# A nanobody against a thiamine-binding protein domain-containing protein

The target, a thiamine-binding protein domain-containing protein from Acidaminobacter: MSSMGKAAGLVGAQVIFTPVQTSDVEAAVESALKVIHEFPLSIETNAMATLIRGDLETILDMVSALYKAMDSQGVFTLDIRLSNTCGI

The starting nanobody, numbered sequentially along its chain: QVQLQESGGGLVQSGGSLRLSCAASRNISTFYGVGWYRQAPGNQRELVASITGRRYKTYVDSVKGRFTISRDIAENTVYLQMNSLNPEDTAVYYCKGKGISYGEQVDYWGKGTQVTVSS

Predicted structure:
């Protein structure tokens, strides 16, 4: 079987946004998710992380925009794990 | 407080070109999305083009191939290049920035710039 998914340049990402020094963690996380959902990416969110698939450059553009938008709102850490395994 | 300012409007002949600019009093890069809207007399304000992040662009069908939205390298200014203008493009053009405030999406609007296309 050909590895057609890899030939399409599909990238997986795990995104973990962790607000720090805020009394309203839920609001901060909700804000981050709103930004992520504006990009043309496949997005699944669970209790542990947001899982993303799409074009590498679009993912990186999203990460940059997310950081900048949330930087104006408060203090956080942002963890990004990128993979070329096409969601295996 | 964030304020948006449009510039570059004016009077142009049919078939001509204009370039609109949208700048923010703070760095426009804090907006995760920026859009251009227009409102002709007697009509509702309508989306013309939008850019999400630096690269994801959308256009209303009536301007595809004629208008280009872009964001400068420093992310301080968003442009709308309008080519092959016709009288139907006559309107006040507004810039809108999409930001986050206190856990909510917030829209910030500019004051608008007039574009008039003569036949």
């Amino acid at each position: 079987m050909s590895s057609m998914g890899k030939a399409a340049g599909l990238v997986g990402a795990q995104v973990i946004f962790t607000p720090v020094q805020t009394s309203d963690v839920e609001a901060a996380v909700e804000s981050a998710l709103k930004v992520i959902h504006e990009f043309p990416l496949s997005i699944e969110t669970n209790a542990m992380a947001t899982l993303i698939r799409g074009d590498l450059e679009t993912i990186l553009d999203m990460v940059s925009a997310l950081y900048k938008a949330m930087d104006s709102q408060g203090v956080f850490t942002l963890d990004i794990r990128l993979s070329n395994t096409c969601g295996i | 407080q964030v304020q948006l300012q449009e510039s570059g409007g004016g009077l142009v002949q049919s078939g001509g070109s204009l370039r609109l600019s949208c700048a923010a009093s703070r760095n426009i890069s804090t907006f995760y999305g920026v859009g251009w809207y227009r409102q002709a007399p007697g009509n509702q304000r309508e989306l013309v083009a939008s850019i999400t992040g630096r690269r994801y662009k959308t256009y209303v069908d009536s301007v595809k191939g004629r208008f280009t939205i872009s964001r400068d390298i420093a992310e301080n200014t968003v442009y709308l290049q309008m080519n092959s203008l016709n009288p139907e493009d006559t309107a006040v053009y507004y810039c809108k920035g999409k930001g986050i405030s206190y856990g909510e999406q917030v829209d910030y609007w500019g004051k608008g710039t007039q574009v008039t296309v003569s036949s």

Every structure and every verdict on binding here comes from computation, not from experiment.

## CDR3 and the target's helices

Step 1. Binder Gly103, in CDR3, makes backbone hydrogen bonds to target Ser31 and Lys34. What does G103F do?

Prediction: The variant scores above the starting design and becomes the incumbent. Phe103 gives up those bonds, forms one to target Gln73, and rests against Ala27, Ala28, Met70 and Gln73. Its ring probably covers nonpolar surface that glycine cannot reach.

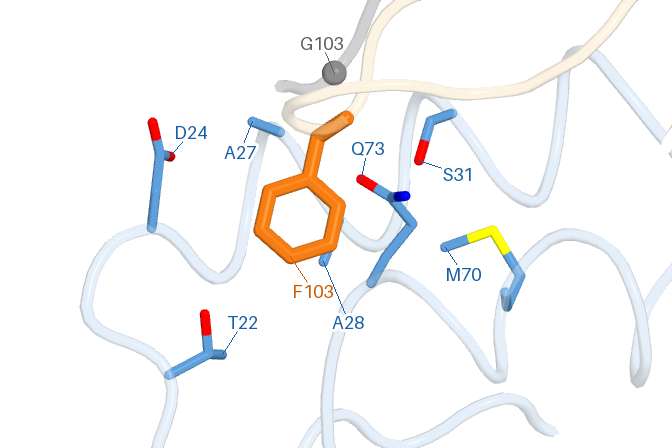
G103F near target Ala27, Ala28, Met70 and Gln73, with the old side chain gray, the new one orange and the target's residues blue. Dashes in these pictures mark polar contacts in a single prediction; only those that persist from model to model count as bonds in the text.

Step 2. Binder Thr30 in CDR1 grazes target Lys68 and Ala69, while Lys98 in CDR3 forms a salt bridge with target Glu38. How do T30S and K98R fare together?

Prediction: The pair is predicted to stabilize the complex, and both carry forward. Ser30 stays marginal, Arg98 keeps the bridge, and binder Arg55 now also leans on target Asp61. Arginine's broad charged group may suit Glu38 better, but neither substitution is tested alone.

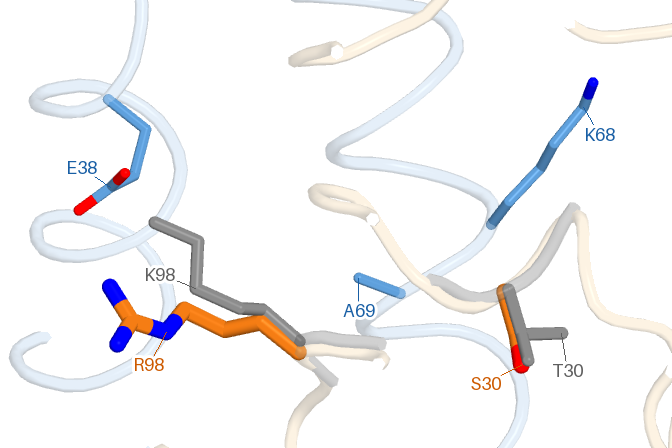
T30S and K98R with target Glu38, Lys68 and Ala69.

Step 3. Binder Tyr32 in CDR1 lies against target Val35 and Glu38, and Phe103 covers the patch around target Ala28 and Met70. What follows from Y32H with F103W?

Prediction: This design scores far below the incumbent and cannot be placed reliably on the target. Histidine may offer Val35 too little nonpolar surface, or tryptophan may be too bulky for its patch.

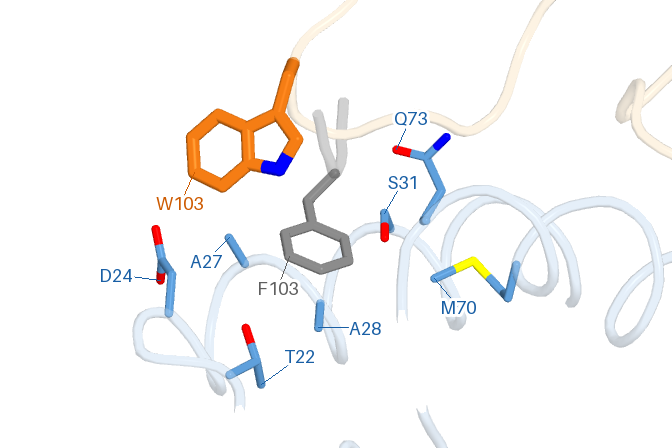
F103W overlaid on the incumbent's pose, near target Ala27, Ala28, Met70 and Gln73.

Step 4. Binder Ser29 in CDR1 only brushes target Lys68, as Gln105 in CDR3 does target Lys34 and Glu38. What is the effect of S29W and Q105Y?

Prediction: They are predicted to destabilize the complex greatly, leaving its arrangement uncertain. The faint original contacts do not explain this, though large rings might crowd the rim or reshape the loops.

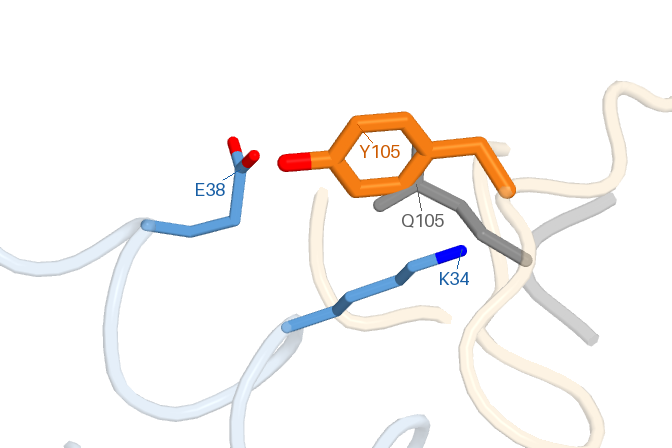
Q105Y overlaid on the incumbent's pose, beside target Lys34 and Glu38.

## Around target Val35, Glu38 and Phe39

Step 5. Binder Thr52, in CDR2, sits against target Glu38 and Phe39. How does T52V compare?

Prediction: It scores level with the incumbent, so threonine stays. Valine has nearly the same shape and meets the same residues, suggesting that the hydroxyl contributes little.

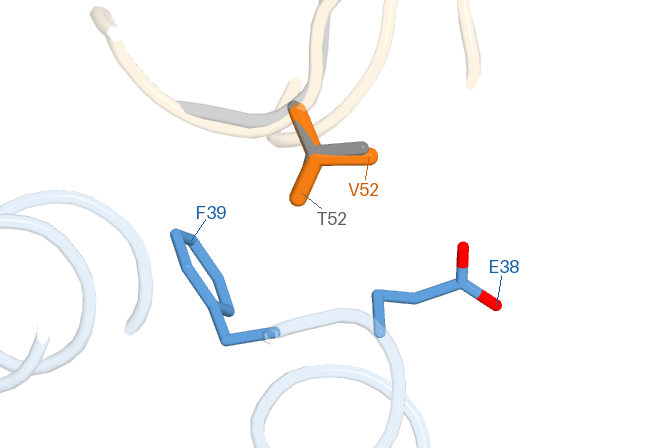
T52V beside target Glu38 and Phe39.

Step 6. Binder Tyr32 contacts target Val35 and Glu38. What happens when Y32F removes its hydroxyl?

Prediction: The variant scores below the incumbent. Phe32 touches the same residues, so the contacts do not account for the loss. Tyrosine's polar tip may be better suited to a site that borders a charged side chain.

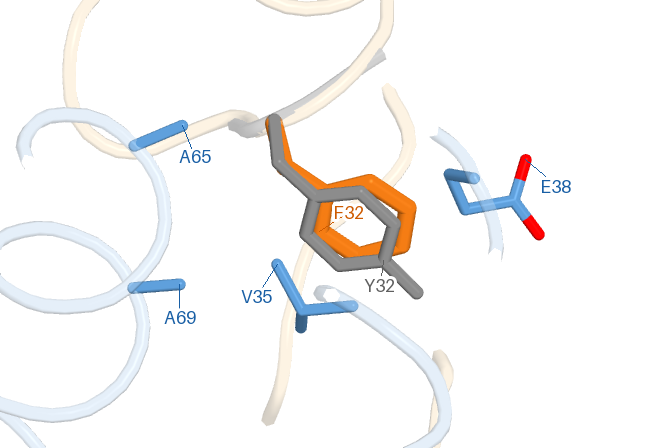
Y32F with target Val35, Glu38, Ala65 and Ala69.

Step 7. Binder Ser29 skims target Lys68, Tyr32 meets target Val35 and Glu38, and Tyr102 in CDR3 has a backbone hydrogen bond to target Gln73. Where do S29E, Y32N and Y102P lead?

Prediction: The trio falls far below the incumbent, with no dependable binding geometry. Asparagine removes the ring beside Val35, while proline lacks a backbone NH and restricts the loop. Either could be responsible, and Glu29 cannot be cleared.

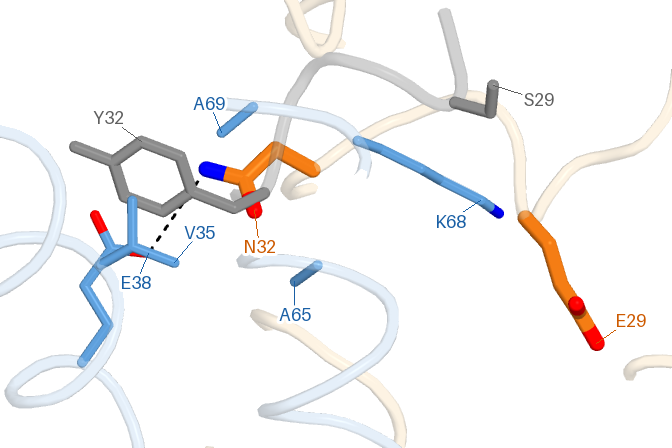
Y32N and S29E near target Val35, Glu38, Lys68 and Ala69.

## CDR2 and the target's acidic patch

Step 8. Binder Arg55 in CDR2 lies along target Glu57 and Asp61, with a salt bridge to the first and a backbone hydrogen bond to the second. In CDR3, Ser101 grazes target Gln73 and Tyr102 bonds to it through the backbone. What comes of R55L, S101E and Y102G?

Prediction: The design scores above the incumbent and replaces it, carrying all three forward. Leu55 loses the salt bridge but keeps the other contacts, Glu101 remains peripheral, and Gly102 retains the bond to Gln73. Binder Phe103 loses its own bond to that residue. The bridge and the ring at 102 both seem dispensable, although the gain cannot be traced to one substitution.

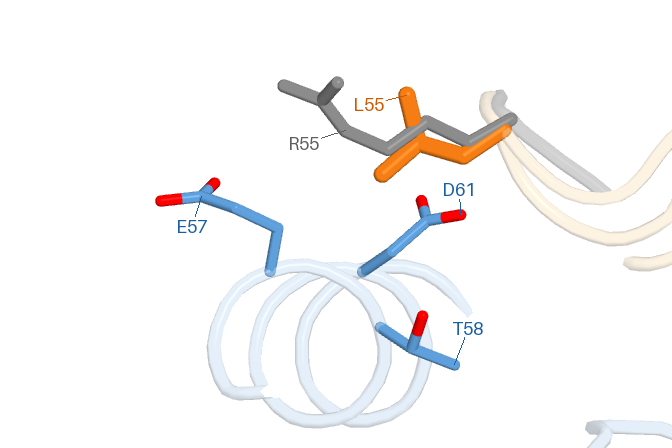
R55L beside target Glu57, Thr58 and Asp61.

Step 9. Binder Arg54 in CDR2 makes a backbone hydrogen bond to target Asp61, and Tyr32 still rests on target Val35 and Glu38. How does the complex respond to Y32H and R54N?

Prediction: A large destabilization is predicted, and no trustworthy pose emerges. Histidine at 32 has now appeared in two such designs, which casts suspicion on it. Removing a positive charge near the acidic patch could also cost something.

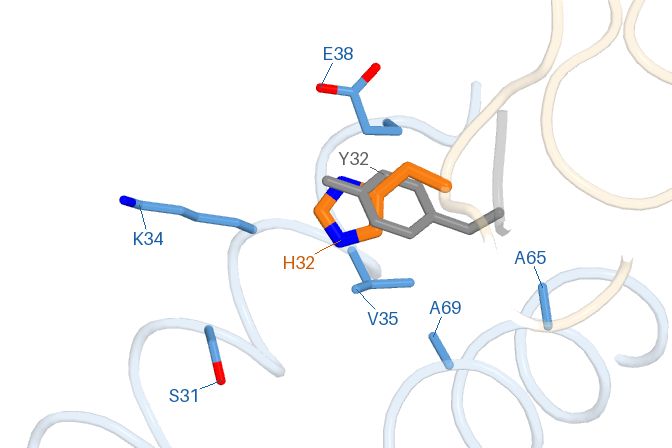
Y32H overlaid on the incumbent's pose, near target Val35, Glu38, Ala65 and Ala69.

## The rim and the nonpolar patches

Step 10. Binder Ser30 makes only glancing contact with target Lys68 and Ala69. What does S30V change?

Prediction: It scores about even with the incumbent and is not kept. Valine touches the same residues just as lightly, probably too far out for its nonpolar surface to matter.

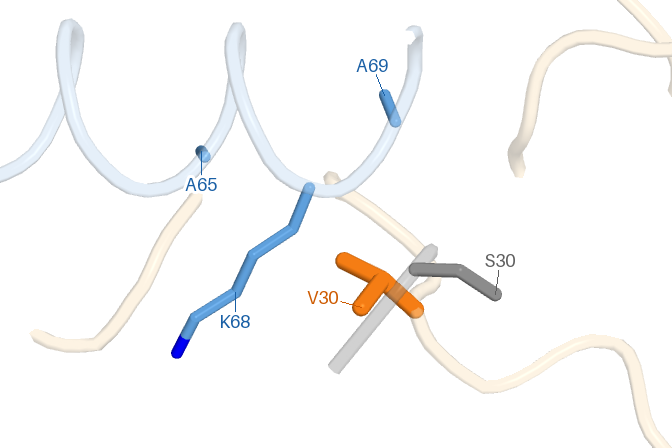
S30V near target Ala65, Lys68 and Ala69.

Step 11. Binder Thr52 adjoins target Glu38 and Phe39. Ile100 in CDR3 nestles among target Ser31, Val35, Met70 and Gln73, with a backbone hydrogen bond to the last. Phe103 now covers target Thr22, Ala27, Ala28, Met70 and Gln73. What results from T52L, I100Y and F103G?

Prediction: The combination scores far below the incumbent, and its position on the target is unresolved. Reverting to Gly103 removes the ring that helped in step 1, and tyrosine may fit poorly where a compact isoleucine sits. The share due to Leu52 is unknown.

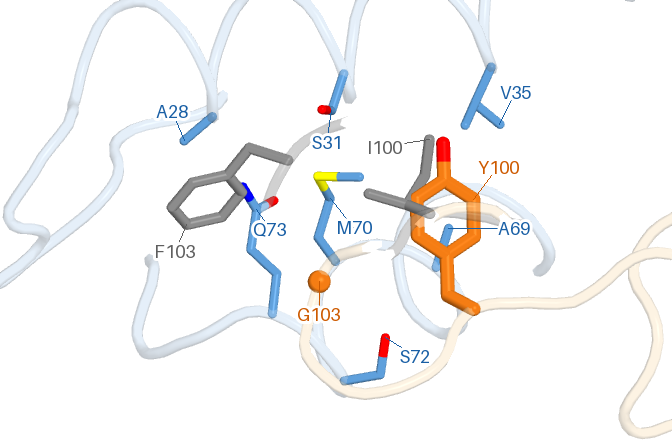
I100Y and F103G near target Ala28, Ser31, Val35, Met70 and Gln73.

Step 12. Binder Tyr56, in CDR2, lies against Pro40 in a target loop. How does Y56V fare?

Prediction: This single substitution is predicted to destabilize the complex severely, and no reliable pose remains. Aromatic rings stack well on proline, and valine is probably too short to stand in. Tyrosine may also support the shape of CDR2.

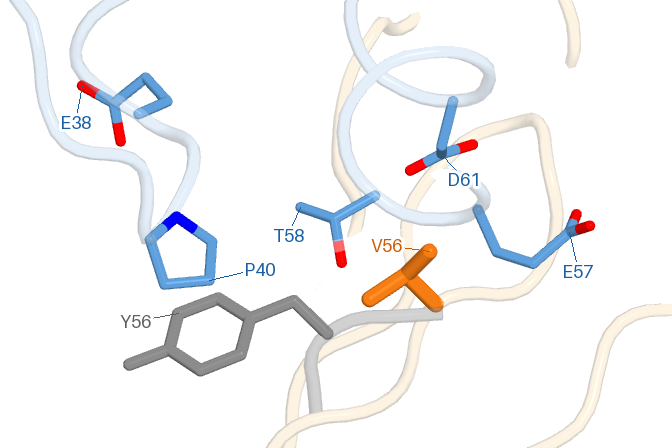
Y56V near target Glu38, Pro40, Glu57 and Asp61.

Step 13. Binder Thr52 touches target Glu38 and Phe39. What happens with the larger side chain of T52Y?

Prediction: The design ties with the incumbent, near enough, and Thr52 remains. Tyr52 keeps both neighbors, and binder Tyr32 additionally reaches target Ala69. With valine also neutral, this position appears to have spare room but little to gain from filling it.

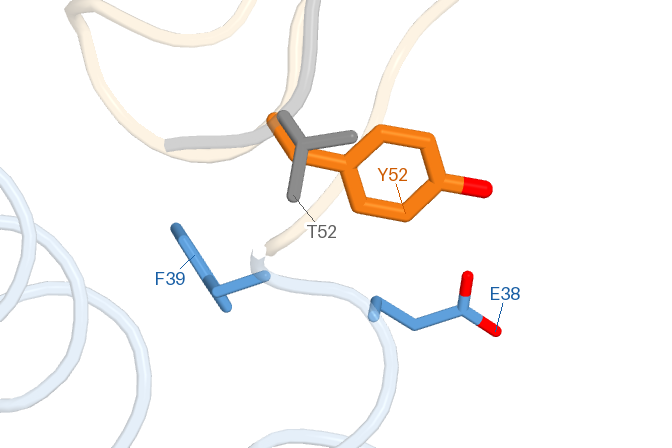
T52Y beside target Glu38 and Phe39.

Step 14. Binder Leu55 rests on target Glu57 and Asp61, Gly102 has a backbone hydrogen bond to target Gln73, and Phe103 spans the patch from target Thr22 to Met70. What do L55N, G102N and F103L do together?

Prediction: They score far below the incumbent, without a credible docked arrangement. Leucine may cover the patch less fully than a flat ring, and Asn55 lacks the nonpolar length that leucine and arginine share. The individual effects cannot be separated.

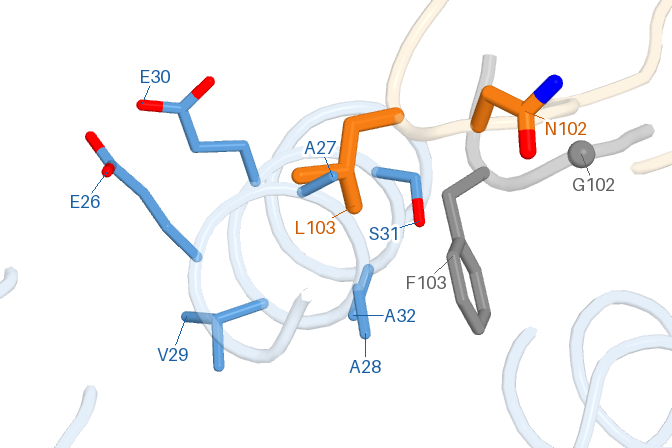
F103L and G102N overlaid on the incumbent's pose, near target Ala27, Ala28 and Ser31.

## Around target Met70 and Gln73

Step 15. Binder Tyr32 and Ile100 both touch target Val35, while Ile100 and Phe103 share target Met70 and Gln73. What is the outcome of Y32H, I100Y and F103Y?

Prediction: The variant lands far below the incumbent. His32 keeps its neighbors and adds a hydrogen bond to target Glu38. Tyr100 touches only Gln73 and loses its backbone bond. Tyr103 leaves target Thr22 and Met70, picking up Asp24 and a backbone bond to Ser31. Neither CDR3 position now reaches Met70, so the new polar contacts probably fail to repay the lost nonpolar ones.

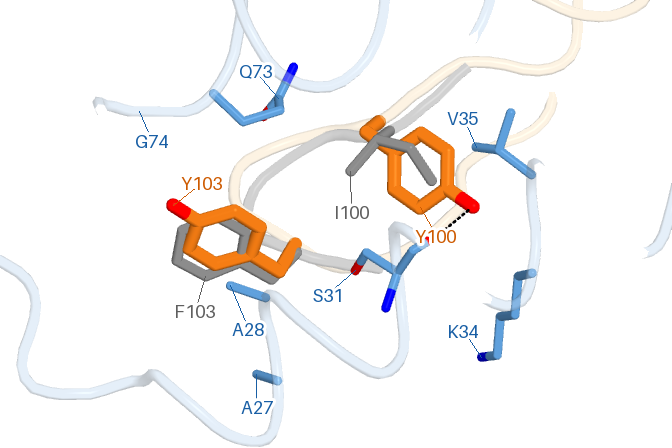
F103Y and I100Y near target Ala27, Ala28, Ser31, Val35 and Gln73.

Step 16. Binder Ser30 sits at the fringe of target Lys68 and Ala69. How does S30Y compare?

Prediction: No clear change in stability is predicted, and serine stays. Tyr30 brushes target Ala69, Ser72 and Gln73 without settling against them, consistent with an exposed position.

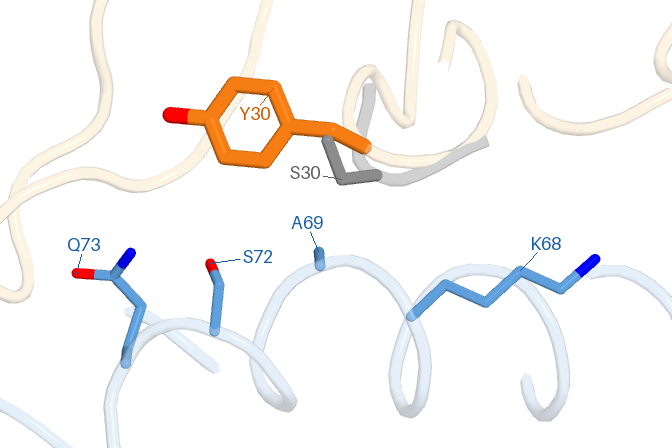
S30Y near target Lys68, Ala69, Ser72 and Gln73.

Step 17. Binder Gly102 forms a backbone hydrogen bond with target Gln73. What does G102D bring?

Prediction: It scores on a par with the incumbent, which stands. The bond persists with aspartate, as with tyrosine and glycine, so the backbone seems to matter more here than the side chain.

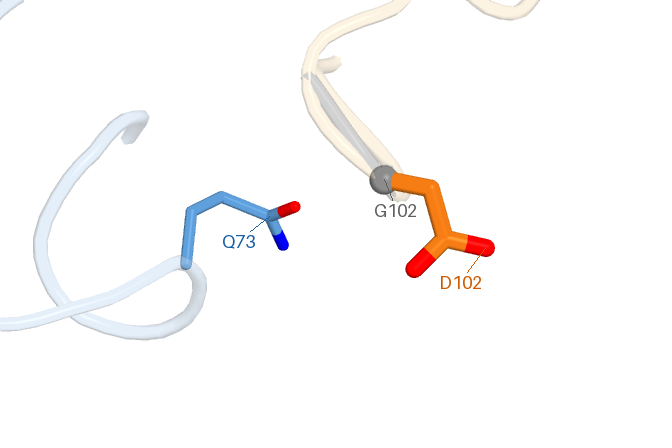
G102D beside target Gln73.

Step 18. Binder Leu55 contacts target Glu57 and Asp61, and Ile100 fits among target Ser31, Val35, Met70 and Gln73. What follows from L55I with I100G?

Prediction: The pair is predicted to destabilize the complex greatly. Ile55 preserves leucine's contacts, and binder Arg54 gains a salt bridge to target Asp61, but Gly100 retains only a faint touch on Gln73. The emptied site at 100 is the likelier cause, though it is not tested alone.

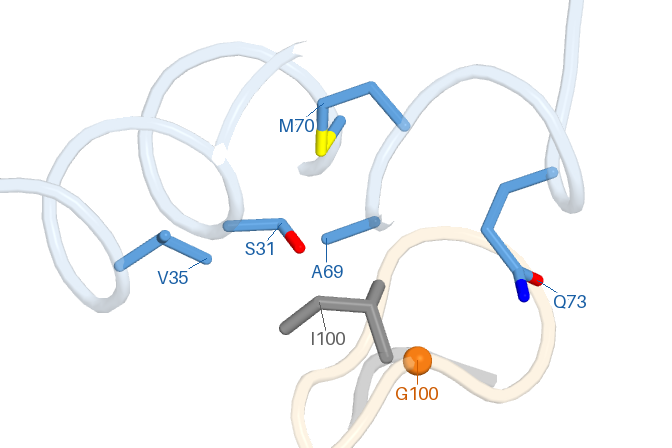
I100G near target Ser31, Val35, Met70 and Gln73.

## What this target wants from a binder

The best design is the incumbent from step 8, carrying T30S, R55L, K98R, S101E, Y102G and G103F. It scores far above the start, and its predicted interface is moderately confident.

Its sequence: QVQLQESGGGLVQSGGSLRLSCAASRNISSFYGVGWYRQAPGNQRELVASITGRLYKTYVDSVKGRFTISRDIAENTVYLQMNSLNPEDTAVYYCKGRGIEGFEQVDYWGKGTQVTVSS

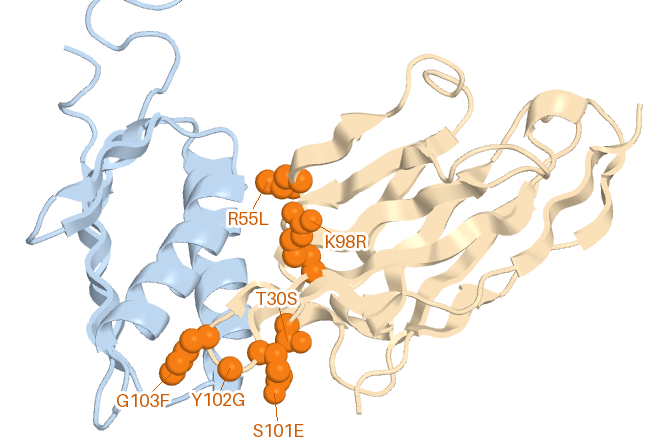
The whole final complex, with the target pale blue, the binder pale orange and side chains that differ from the start as orange spheres.

The predictions favor nonpolar CDR3 side chains against the target's helices: phenylalanine at binder position 103 over Ala27, Ala28 and Met70, and isoleucine at 100 beside Val35 and Met70. They also favor tyrosine at 32, against target Val35 and Glu38, and at 56, against target Pro40. Single substitutions support the choices at 32, 56 and 103, while the case for Ile100 rests on combinations.

Around these, the favored design pairs binder Arg98 with target Glu38 and makes backbone hydrogen bonds from positions 54 and 55 to target Asp61 and from 100 and 102 to target Gln73. Leucine serves at 55 despite its acidic neighbors. Binder positions 30, 52 and 102 accept varied side chains with little predicted change.

The predictions argue against shrinking Tyr56 to valine or stripping the hydroxyl from Tyr32. With less certainty, they also discourage replacing Ile100 or Phe103, putting proline at 102, or adding large rings at 29 and 105 together. Extra hydrogen bonds or salt bridges do not rescue the modelled designs that give up the nonpolar contacts of CDR3.